# Fitting an antibody to a FeoA-like domain

How can one antibody suit both an oily helix and neighbouring strands crowded with opposite charges? That is the problem posed by this site on a ferrous iron transporter FeoA-like domain-containing protein from unclassified Gammaproteobacteria.

Target: MTLAELKKDQKARIKKINLENPNMIRLMILGLVEDAEIGFISASLGGDPIEFDLYGSAISLRKSEAQEFQVEII

Starting Fv: VH: EVQLVESGGVVVQPGGSLRLSCAASGFIFSISGMSWVRQAPGKGLEWVSLIGGGDNPSYYADSVKGRFTISRDNSKNSLYLQMSSLRAEDTALYYCASRAYVLRSGNLSSTAVWGKGTTVTVSS VL: DIQMTQSPSSLSASVGDRVTITCQASQVVDSFLNWYQQKPGKAPKLLIYDADNLETGVPSRFSGSGSGTDFTFTISSLQPEDIATYYCQQTKSTTRTFGPGTKVDIK

Computed backbone of the complex, before any changes:
């Protein structure tokens, strides 16, 4: 599943990242790397962008960005 | 180009302490997860510890949990393993390893990298 | 922790033979399984990642397959430089356990 599919009350671990997207290095520097644990906070009306919890900090991703992260529910 | 170099392995007594270092170069260290893997003489590979890129947590094999601490210093491109309460069964060649992230010609990719290892001998 | 087993523990084969090594996980690891080659006196080298992806620069005679708990590593035509011990490693869990290894020799 991808990070874009994370739902309310779910937490996931990042397993793979699509490195062909040129914006990935910025997101990875923010902490979205393999084995990072990330939780769902909210989605905007229309489901984009999506707000996630990354170790107590909120990070907002577009759905297209979140789709680049393969995750597993934990 | 992409390189890991371990150091600090010596002979120590049981119950002693030792800190291993791993110097990294040629890749984006701060976002790359780092591992320690050990190999006792004549034995197979044993995963020891993992520290994630970013602010991610650290993980340990049950055999070393509570005795070993993995850490990193991104400003020095360095990985560490603080070992304490050392036992004879900790005698091994210690490798650092990574799935290293590299930016080349505008393309982000990853590559596996291992050092040559540093030998720890726990002997009375 | 996820326990890994390998079969056989050792083998001898002739140059040009097809060599098959299997690896089993005690729990489902999906496709998060790597294969490493370690030549005597050298650091391990990654050959296959995520069950079936060839690492850059690795010869095409090496391949991997499987998912879940059962995985296979194949050398399509054994070469003299392939004398080594081969390890599987699961990467599904954060405790990235290795298999016990398979020693490959030439007859």
């Amino acid at each position: 599943m991808t990070l874009a599919e994370l739902k309310k009350d779910q937490k996931a671990r990042i397993k793979k990242i699509n490195l062909e997207n040129p914006n990935m290095i910025r997101l990875m520097i923010l902490g979205l790397v393999e084995d990072a644990e990330i939780g769902f906070i909210s989605a905007s009306l229309g489901g984009d962008p999506i707000e996630f919890d990354l170790y107590g900090s909120a990070i907002s991703l577009r759905k297209s960005e979140a789709q680049e992260f393969q995750v597993e529910i934990i | 180009e992409v390189q890991l170099v371990e150091s600090g392995g010596v002979v120590v007594q049981p119950g002693g302490s030792l800190r291993l270092s791993c110097a990294a170069s040629g890749f984006i260290f701060s976002i790359s997860g780092m591992s320690w893997v050990r190999q006792a003489p004549g034995k197979g590979l044993e995963w020891v510890s993992l520290i994630g890129g970013g602010d991610n947590p650290s993980y340990y094999a049950d055999s070393v949990k509570g005795r070993f601490t993995i850490s990193r210093d991104n400003s020095k491109n360095s990985l560490y393993l603080q070992m304490s309460s050392l036992r004879a069964e900790d005698t091994a060649l210690y490798y650092c390893a990574s799935r290293a992230y590299v930016l080349r010609s505008g393309n982000l990719s990853s590559t596996a990298v291992w050092g040559k290892g540093t030998t720890v001998t726990v002997s009375s | 922790d996820i326990q890994m087993t390998q079969s056989p523990s050792s083998l001898s084969a002739s140059v040009g033979d097809r060599v098959t090594i299997t690896c089993q996980a005690s729990q489902v690891v999906d496709s998060f399984l790597n294969w490493y080659q370690q030549k005597p006196g050298k650091a391990p080298k990654l050959l296959i990642y995520d069950a079936d992806n060839l690492e850059t620069g690795v010869p095409s005679r090496f391949s991997g397959s499987g998912s879940g708990t059962d995985f296979t590593f194949t050398i399509s035509s054994l070469q003299p430089e392939d004398i080594a011990t081969y390890y599987c490693q699961q990467t599904k869990s954060t405790t990235r356990t290795f298999g016990p290894g398979t020693k490959v020799d030439i007859k």

All structures and binding changes here come from computer predictions, not measurements. Numbering runs sequentially along each chain. Antibody residues are marked HC (heavy chain) or LC (light chain), and unmarked ones are the target's. Each mutant is built on the running best and compared with it.

## Glycine in place of HC Tyr101, isoleucine for HC Leu103, lysine for LC Thr94

HC Tyr101 rests against Leu19 and Met28, HC Leu103 grazes Ile25, and LC Thr94 meets Arg13. What does replacing them do?

Predicted binding is greatly reduced. Both HC positions lose contact, and the lysine only brushes Glu37. Stripping a ring from the hydrophobic patch is a likely cost.

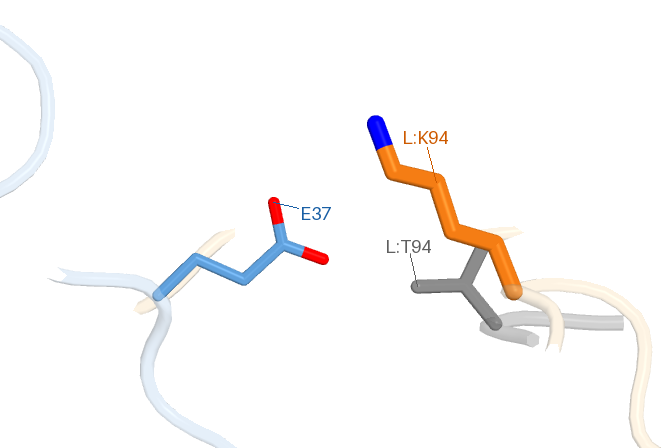
Lysine (orange) in place of LC Thr94 (gray, overlaid from the old binder), with target Glu37 (blue). These views use one predicted model apiece and draw its polar contacts as dashes; the discussion ignores those that don't recur across predictions.

## Asparagine in place of HC Gly33, alanine for HC Gly53, tyrosine for LC Phe32

Do larger residues help where HC Gly33 has no steady partner, HC Gly53 skims Val33, and LC Phe32 lies against Lys15?

This mutant ranks better and becomes the running best. Asparagine hydrogen-bonds to Asp35, alanine settles against Val33, and tyrosine retains Lys15. Filling small gaps may outweigh a lost hydrogen bond between HC Tyr59 and Glu37.

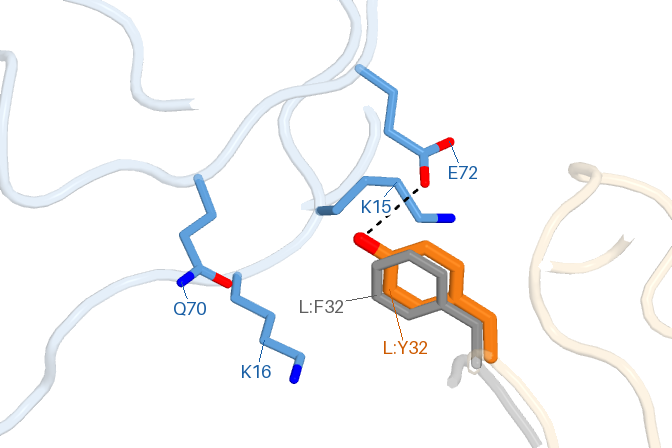
Tyrosine in place of LC Phe32, with Lys15, Lys16 and Glu72.

## Valine in place of HC Pro57, histidine for HC Tyr101, asparagine for LC Thr91

HC Pro57 brushes Tyr55, HC Tyr101 covers Leu19 and Met28, and LC Thr91 makes a backbone hydrogen bond to Lys15. How do the replacements fare?

Predicted affinity is lower. Histidine bonds to Glu34 but leaves Leu19, while HC Asn56 loses its hydrogen bonds. Either loss could contribute.

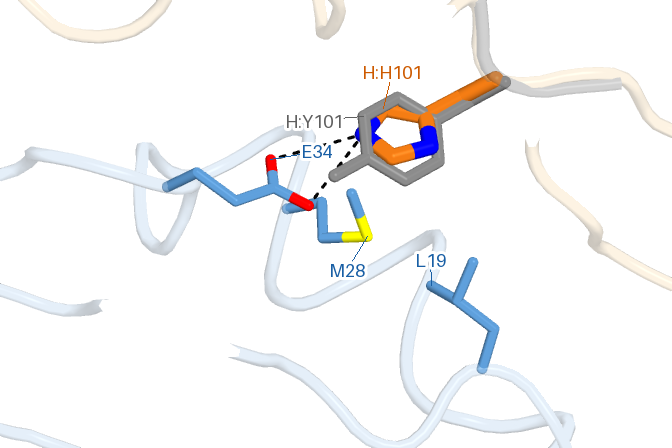
Histidine in place of HC Tyr101, with Leu19, Met28 and Glu34.

## Proline in place of HC Leu50, isoleucine for HC Asp55, phenylalanine for HC Tyr101, threonine for HC Ser109

HC Leu50 grazes Asp35, HC Asp55 meets Tyr55, HC Tyr101 covers Leu19 and Met28, and HC Ser109 skims Leu19. What follows when all four change?

A large predicted loss follows. The contacts mostly persist and explain little, though proline may distort its strand.

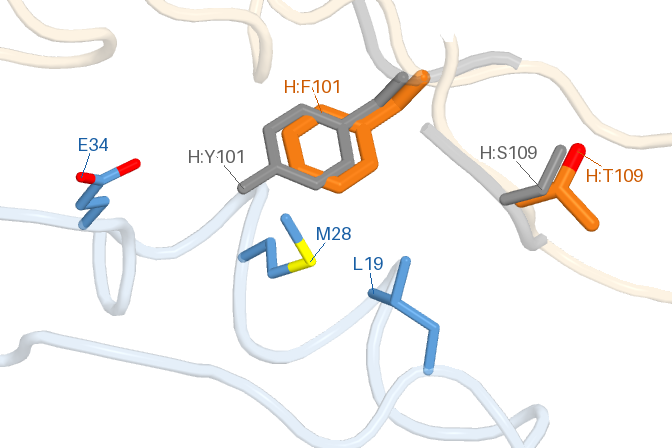
Phenylalanine and threonine in place of HC Tyr101 and HC Ser109, with Leu19 and Met28.

## Leucine in place of HC Gly52, threonine for HC Pro57, asparagine for LC Ser31, valine for LC Thr94

LC Thr94 leans on Arg13, HC Pro57 brushes Tyr55, and the other two lack steady contacts. Does changing them matter?

Predicted binding is improved, and all four mutations join the running best. Leucine and valine both press against Asp35, and valine keeps Arg13. HC Asn33 shifts its bond to the Glu34 backbone. The added packing plausibly helps, though no mutation is tested alone.

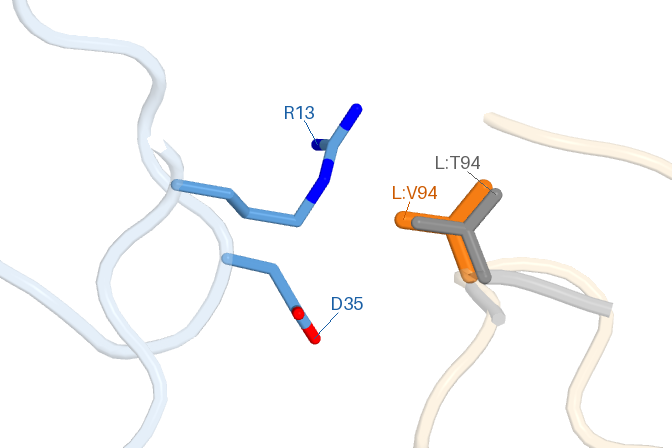
Valine in place of LC Thr94, with Arg13 and Asp35.

## Serine in place of HC Ala53, aspartate for HC Leu103, phenylalanine for LC Tyr32

HC Ala53 sits on Val33, HC Leu103 grazes Ile25, and LC Tyr32 spans Lys15 and Glu72. What if their polarity changes?

The mutant ranks worse. Serine loosens from Val33, phenylalanine loses Glu72, and aspartate lies against Ile25, probably a poor setting for a charge.

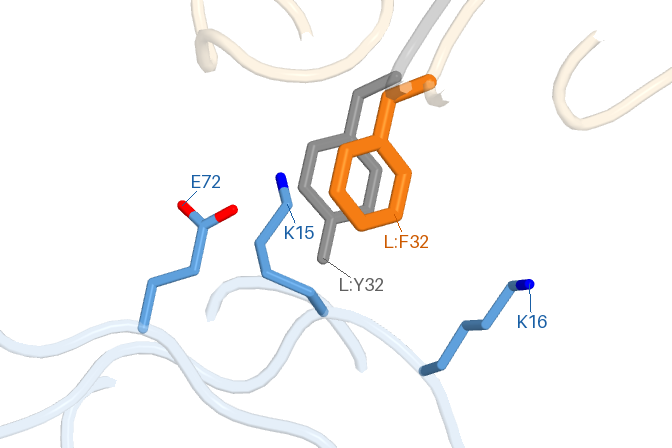
Phenylalanine in place of LC Tyr32, with Lys15, Lys16 and Glu72.

## Arginine in place of LC Tyr32, valine for LC Thr91, asparagine for LC Arg96

LC Tyr32 and LC Thr91 engage Lys15, while LC Arg96, close to that like charge, forms salt bridges with Glu34 and Asp35. Can the positive charge move?

Predicted binding is reduced. Both bridges vanish, as does one between LC Asp50 and Lys16, and the new arginine makes only glancing contacts. Lost charge pairing is the likely cause.

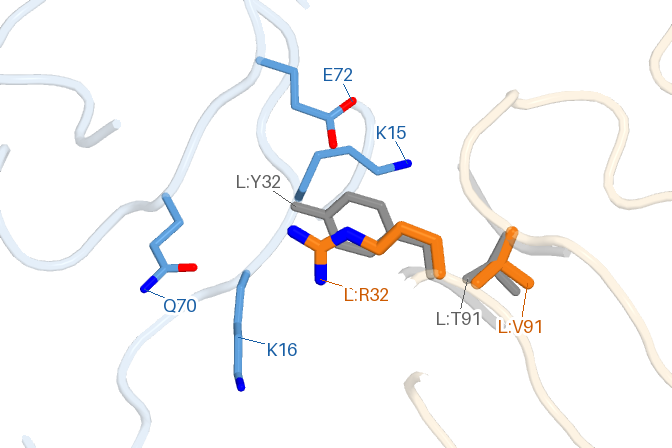
Arginine and valine in place of LC Tyr32 and LC Thr91, with Lys15 and Glu72.

## Arginine in place of HC Leu50, phenylalanine for HC Ala53, leucine for HC Gly54

What does bulk do where HC Leu50 skims Asp35, HC Ala53 meets Val33, and HC Gly54 brushes Gly31?

It scores far below the running best. Arginine pairs with Glu34 and Asp35 and the others gain packing, so contacts do not explain the result. Crowding within the antibody is possible.

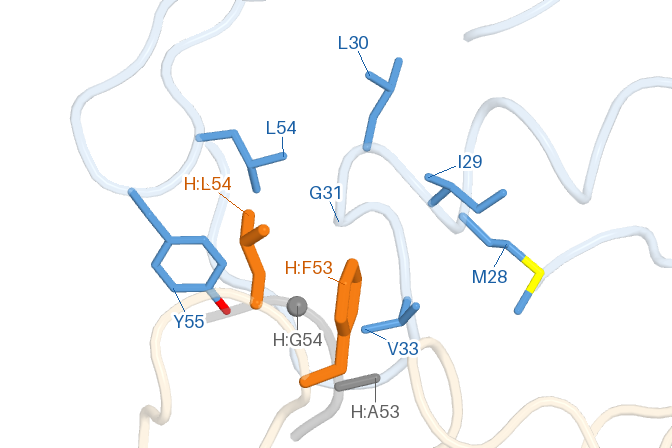
Phenylalanine and leucine in place of HC Ala53 and HC Gly54, with Ile29, Gly31, Val33 and Tyr55.

## Phenylalanine in place of HC Ile31, arginine for HC Asp55, alanine for HC Leu108, glutamine for LC Thr91

HC Ile31 covers Met28 and Ile29, HC Asp55 meets Tyr55, HC Leu108 spans Leu19 and Ile25, and LC Thr91 bonds to Lys15. How does resizing them rank?

Predicted affinity is much lower. Despite new hydrogen bonds, alanine misses Leu19, and packing by HC Ala53 and LC Val94 is lost, suggesting a poorer overall fit.

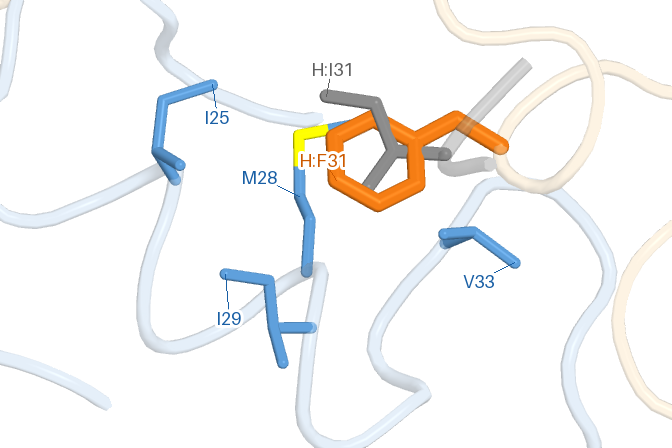
Phenylalanine in place of HC Ile31, with Met28 and Ile29.

## Asparagine in place of HC Ile31, serine for both HC Gly54 and LC Tyr32

Can small polar residues stand in for HC Ile31 on Met28 and Ile29, HC Gly54 near Gly31, and LC Tyr32 on Lys15 and Glu72?

The mutant ranks far worse. Both HC replacements add hydrogen bonds, but asparagine leaves Ile29 and the LC serine holds nothing. The bonds apparently cannot repay the lost packing.

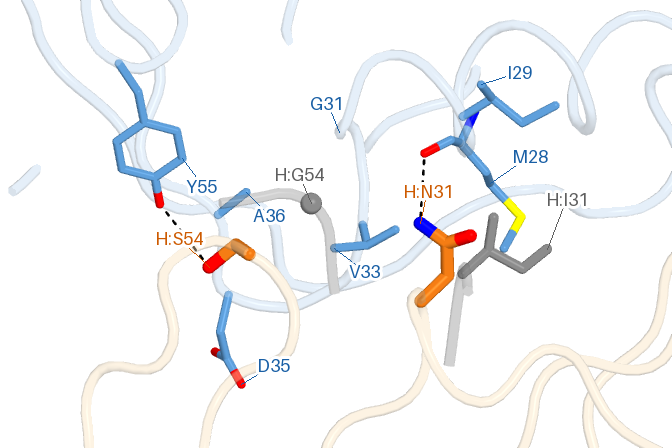
Asparagine and serine in place of HC Ile31 and HC Gly54, with Met28, Val33 and Tyr55.

## Valine in place of HC Leu52, serine for HC Ala53, lysine for LC Thr91

HC Leu52 rests on Asp35, HC Ala53 meets Val33, and LC Thr91 bonds to Lys15. What do these mutations bring?

Predicted binding is essentially unchanged, and the running best stays. Valine keeps Asp35, while lysine keeps the backbone bond and adds a salt bridge to Glu34, perhaps offsetting serine's lighter touch on Val33.

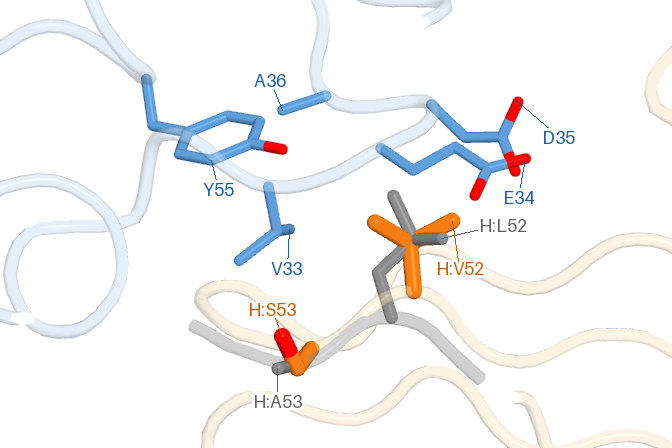
Valine and serine in place of HC Leu52 and HC Ala53, with Val33 and Asp35.

## Valine in place of HC Tyr101, histidine for HC Leu108, aspartate for LC Tyr32

Both HC residues cover Leu19 and the helix, while LC Tyr32 spans Lys15 and Glu72. How does this combination compare?

It brings a predicted loss. Aspartate pairs with Lys15 and Lys16 but sits near Glu72, and both HC replacements leave Leu19. Repulsion and lost packing may outweigh the new pairs.

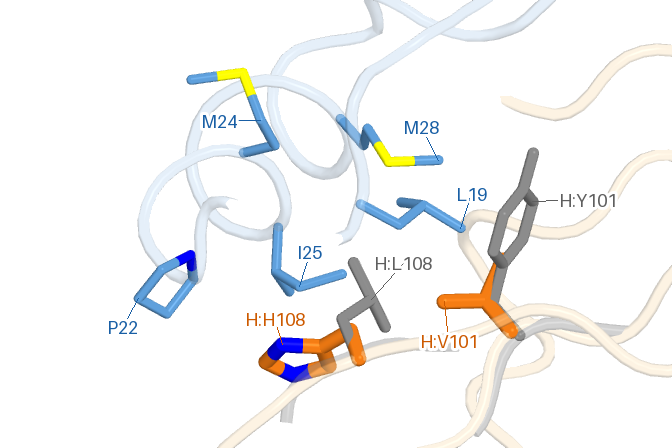
Valine and histidine in place of HC Tyr101 and HC Leu108, with Leu19, Ile25 and Met28.

## Arginine in place of HC Asn107, phenylalanine for LC Tyr32, threonine for LC Val94

HC Asn107 has no steady partner, LC Tyr32 meets Lys15 and Glu72, and LC Val94 touches Arg13 and Asp35. Does the ranking move?

It stays about level, and nothing is carried forward. Of those contacts, only Glu72 is lost. With phenylalanine here and serine in place of HC Ala53 each appearing in a neutral mutant, suspicion for their earlier shared loss falls on aspartate in place of HC Leu103.

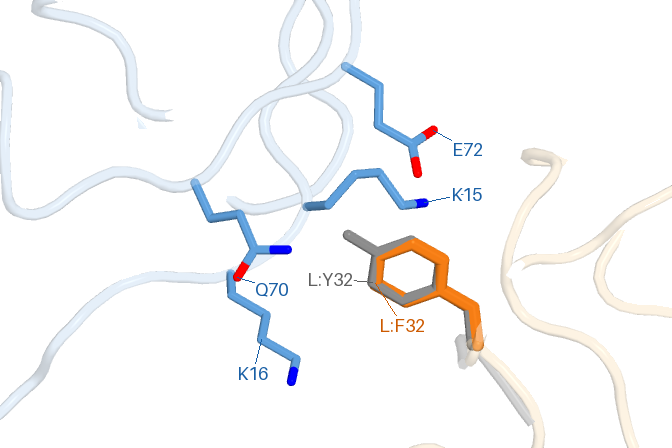
Phenylalanine in place of LC Tyr32, with Lys15, Gln70 and Glu72.

## Histidine in place of HC Asn33, asparagine for HC Tyr59, tyrosine for HC Ser109

HC Asn33 bonds to the Glu34 backbone, HC Tyr59 skims Arg13 and Glu37, and HC Ser109 grazes Leu19. What comes of redistributing rings?

Predicted binding is sharply reduced. Histidine adds a bond to Asp35, but LC Thr91 loses its bond and LC Val94 its packing, possibly because the target shifts.

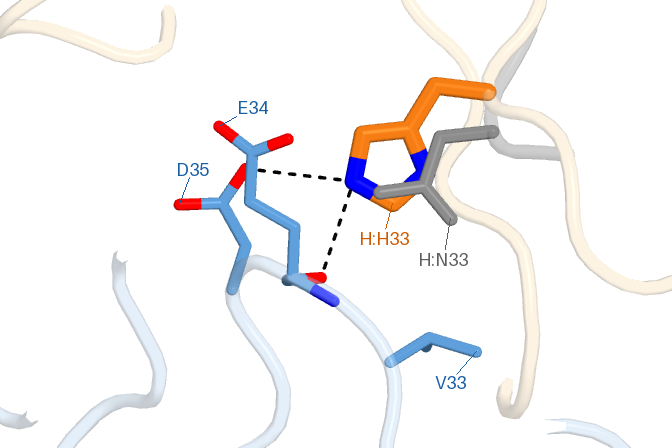
Histidine in place of HC Asn33, with Val33, Glu34 and Asp35.

## Alanine in place of HC Leu52, histidine for HC Tyr101, threonine for LC Tyr32

What if smaller residues replace HC Leu52 on Asp35, HC Tyr101 on Leu19 and Met28, and LC Tyr32 on Lys15 and Glu72?

The mutant scores far below the running best. Histidine keeps both partners and bonds to Glu34, but the other two lose theirs, probably for lack of reach. LC Arg96 also loses its Glu34 bridge.

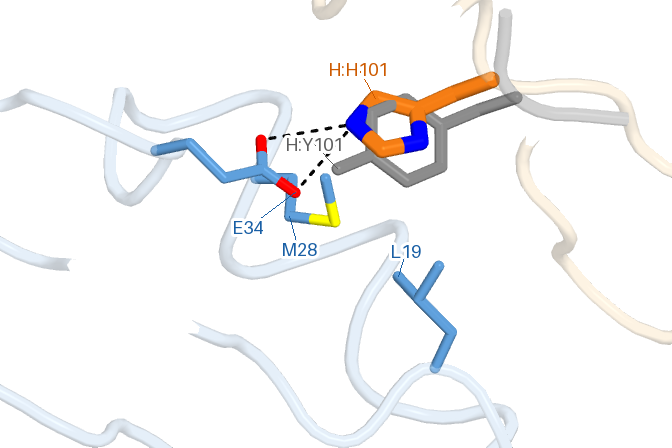
Histidine in place of HC Tyr101, with Leu19, Met28 and Glu34.

## Threonine in place of HC Ile31, valine for HC Asn33, serine for both LC Tyr32 and LC Thr91

HC Ile31 covers Met28 and Ile29, HC Asn33 bonds to Glu34, and both LC residues engage Lys15. How do compact substitutes perform?

The predicted loss is large. Threonine stays on the helix, but valine's side chain cannot hydrogen-bond and the tyrosine's contacts disappear. Both losses plausibly matter.

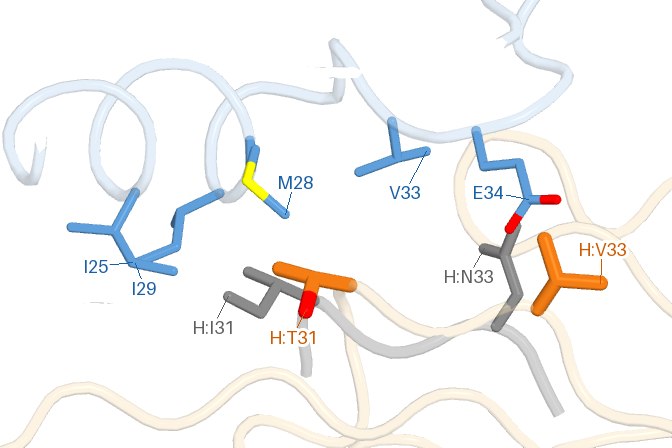
Threonine and valine in place of HC Ile31 and HC Asn33, with Met28, Ile29 and Glu34.

## Tyrosine in place of HC Asn33, methionine for HC Thr57, glutamate for LC Lys92

HC Asn33 bonds to Glu34, HC Thr57 brushes Tyr55, and LC Lys92 pairs with Glu72. What do added size and a reversed charge do?

Predicted affinity is far lower. Methionine gains packing on Tyr55, but tyrosine forfeits the Glu34 bond, and glutamate likely repels Glu72.

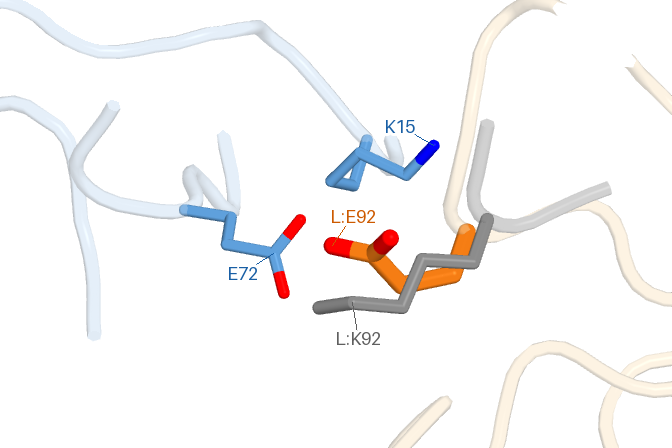
Glutamate in place of LC Lys92, with Lys15 and Glu72.

## What does this target want from a binder?

The overall best is the fifth mutant, which ranks above the start and has a confidently predicted interface. Its new residues are HC Asn33, HC Leu52, HC Ala53, HC Thr57, LC Asn31, LC Tyr32 and LC Val94.

Its sequence: VH: EVQLVESGGVVVQPGGSLRLSCAASGFIFSISNMSWVRQAPGKGLEWVSLILAGDNTSYYADSVKGRFTISRDNSKNSLYLQMSSLRAEDTALYYCASRAYVLRSGNLSSTAVWGKGTTVTVSS VL: DIQMTQSPSSLSASVGDRVTITCQASQVVDNYLNWYQQKPGKAPKLLIYDADNLETGVPSRFSGSGSGTDFTFTISSLQPEDIATYYCQQTKSVTRTFGPGTKVDIK

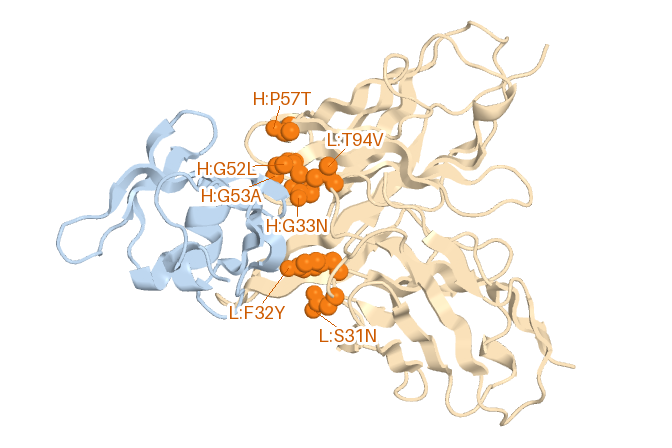
The final complex, with the target pale blue, the binder pale orange and mutated side chains as orange spheres.

Because mutations come in groups, single-position lessons are inferences. The predictions favor hydrophobic cover for Leu19 and the helix from HC Ile31, HC Tyr101 and HC Leu108, and an aromatic ring against Lys15 at LC position 32. They favor LC Arg96 facing Glu34 and Asp35, LC Lys92 facing Glu72, and LC Asp50 facing Lys16. From Val33 to Asp35, they prefer modest side chains: hydrogen-bonding HC Asn33, small HC Ala53, leucine or valine at HC position 52, and valine or threonine at LC position 94.

They disfavor shrinking the contacting rings, crowding HC positions 50 to 54, placing acids beside Glu72 or Ile25, and trading established packing for extra hydrogen bonds.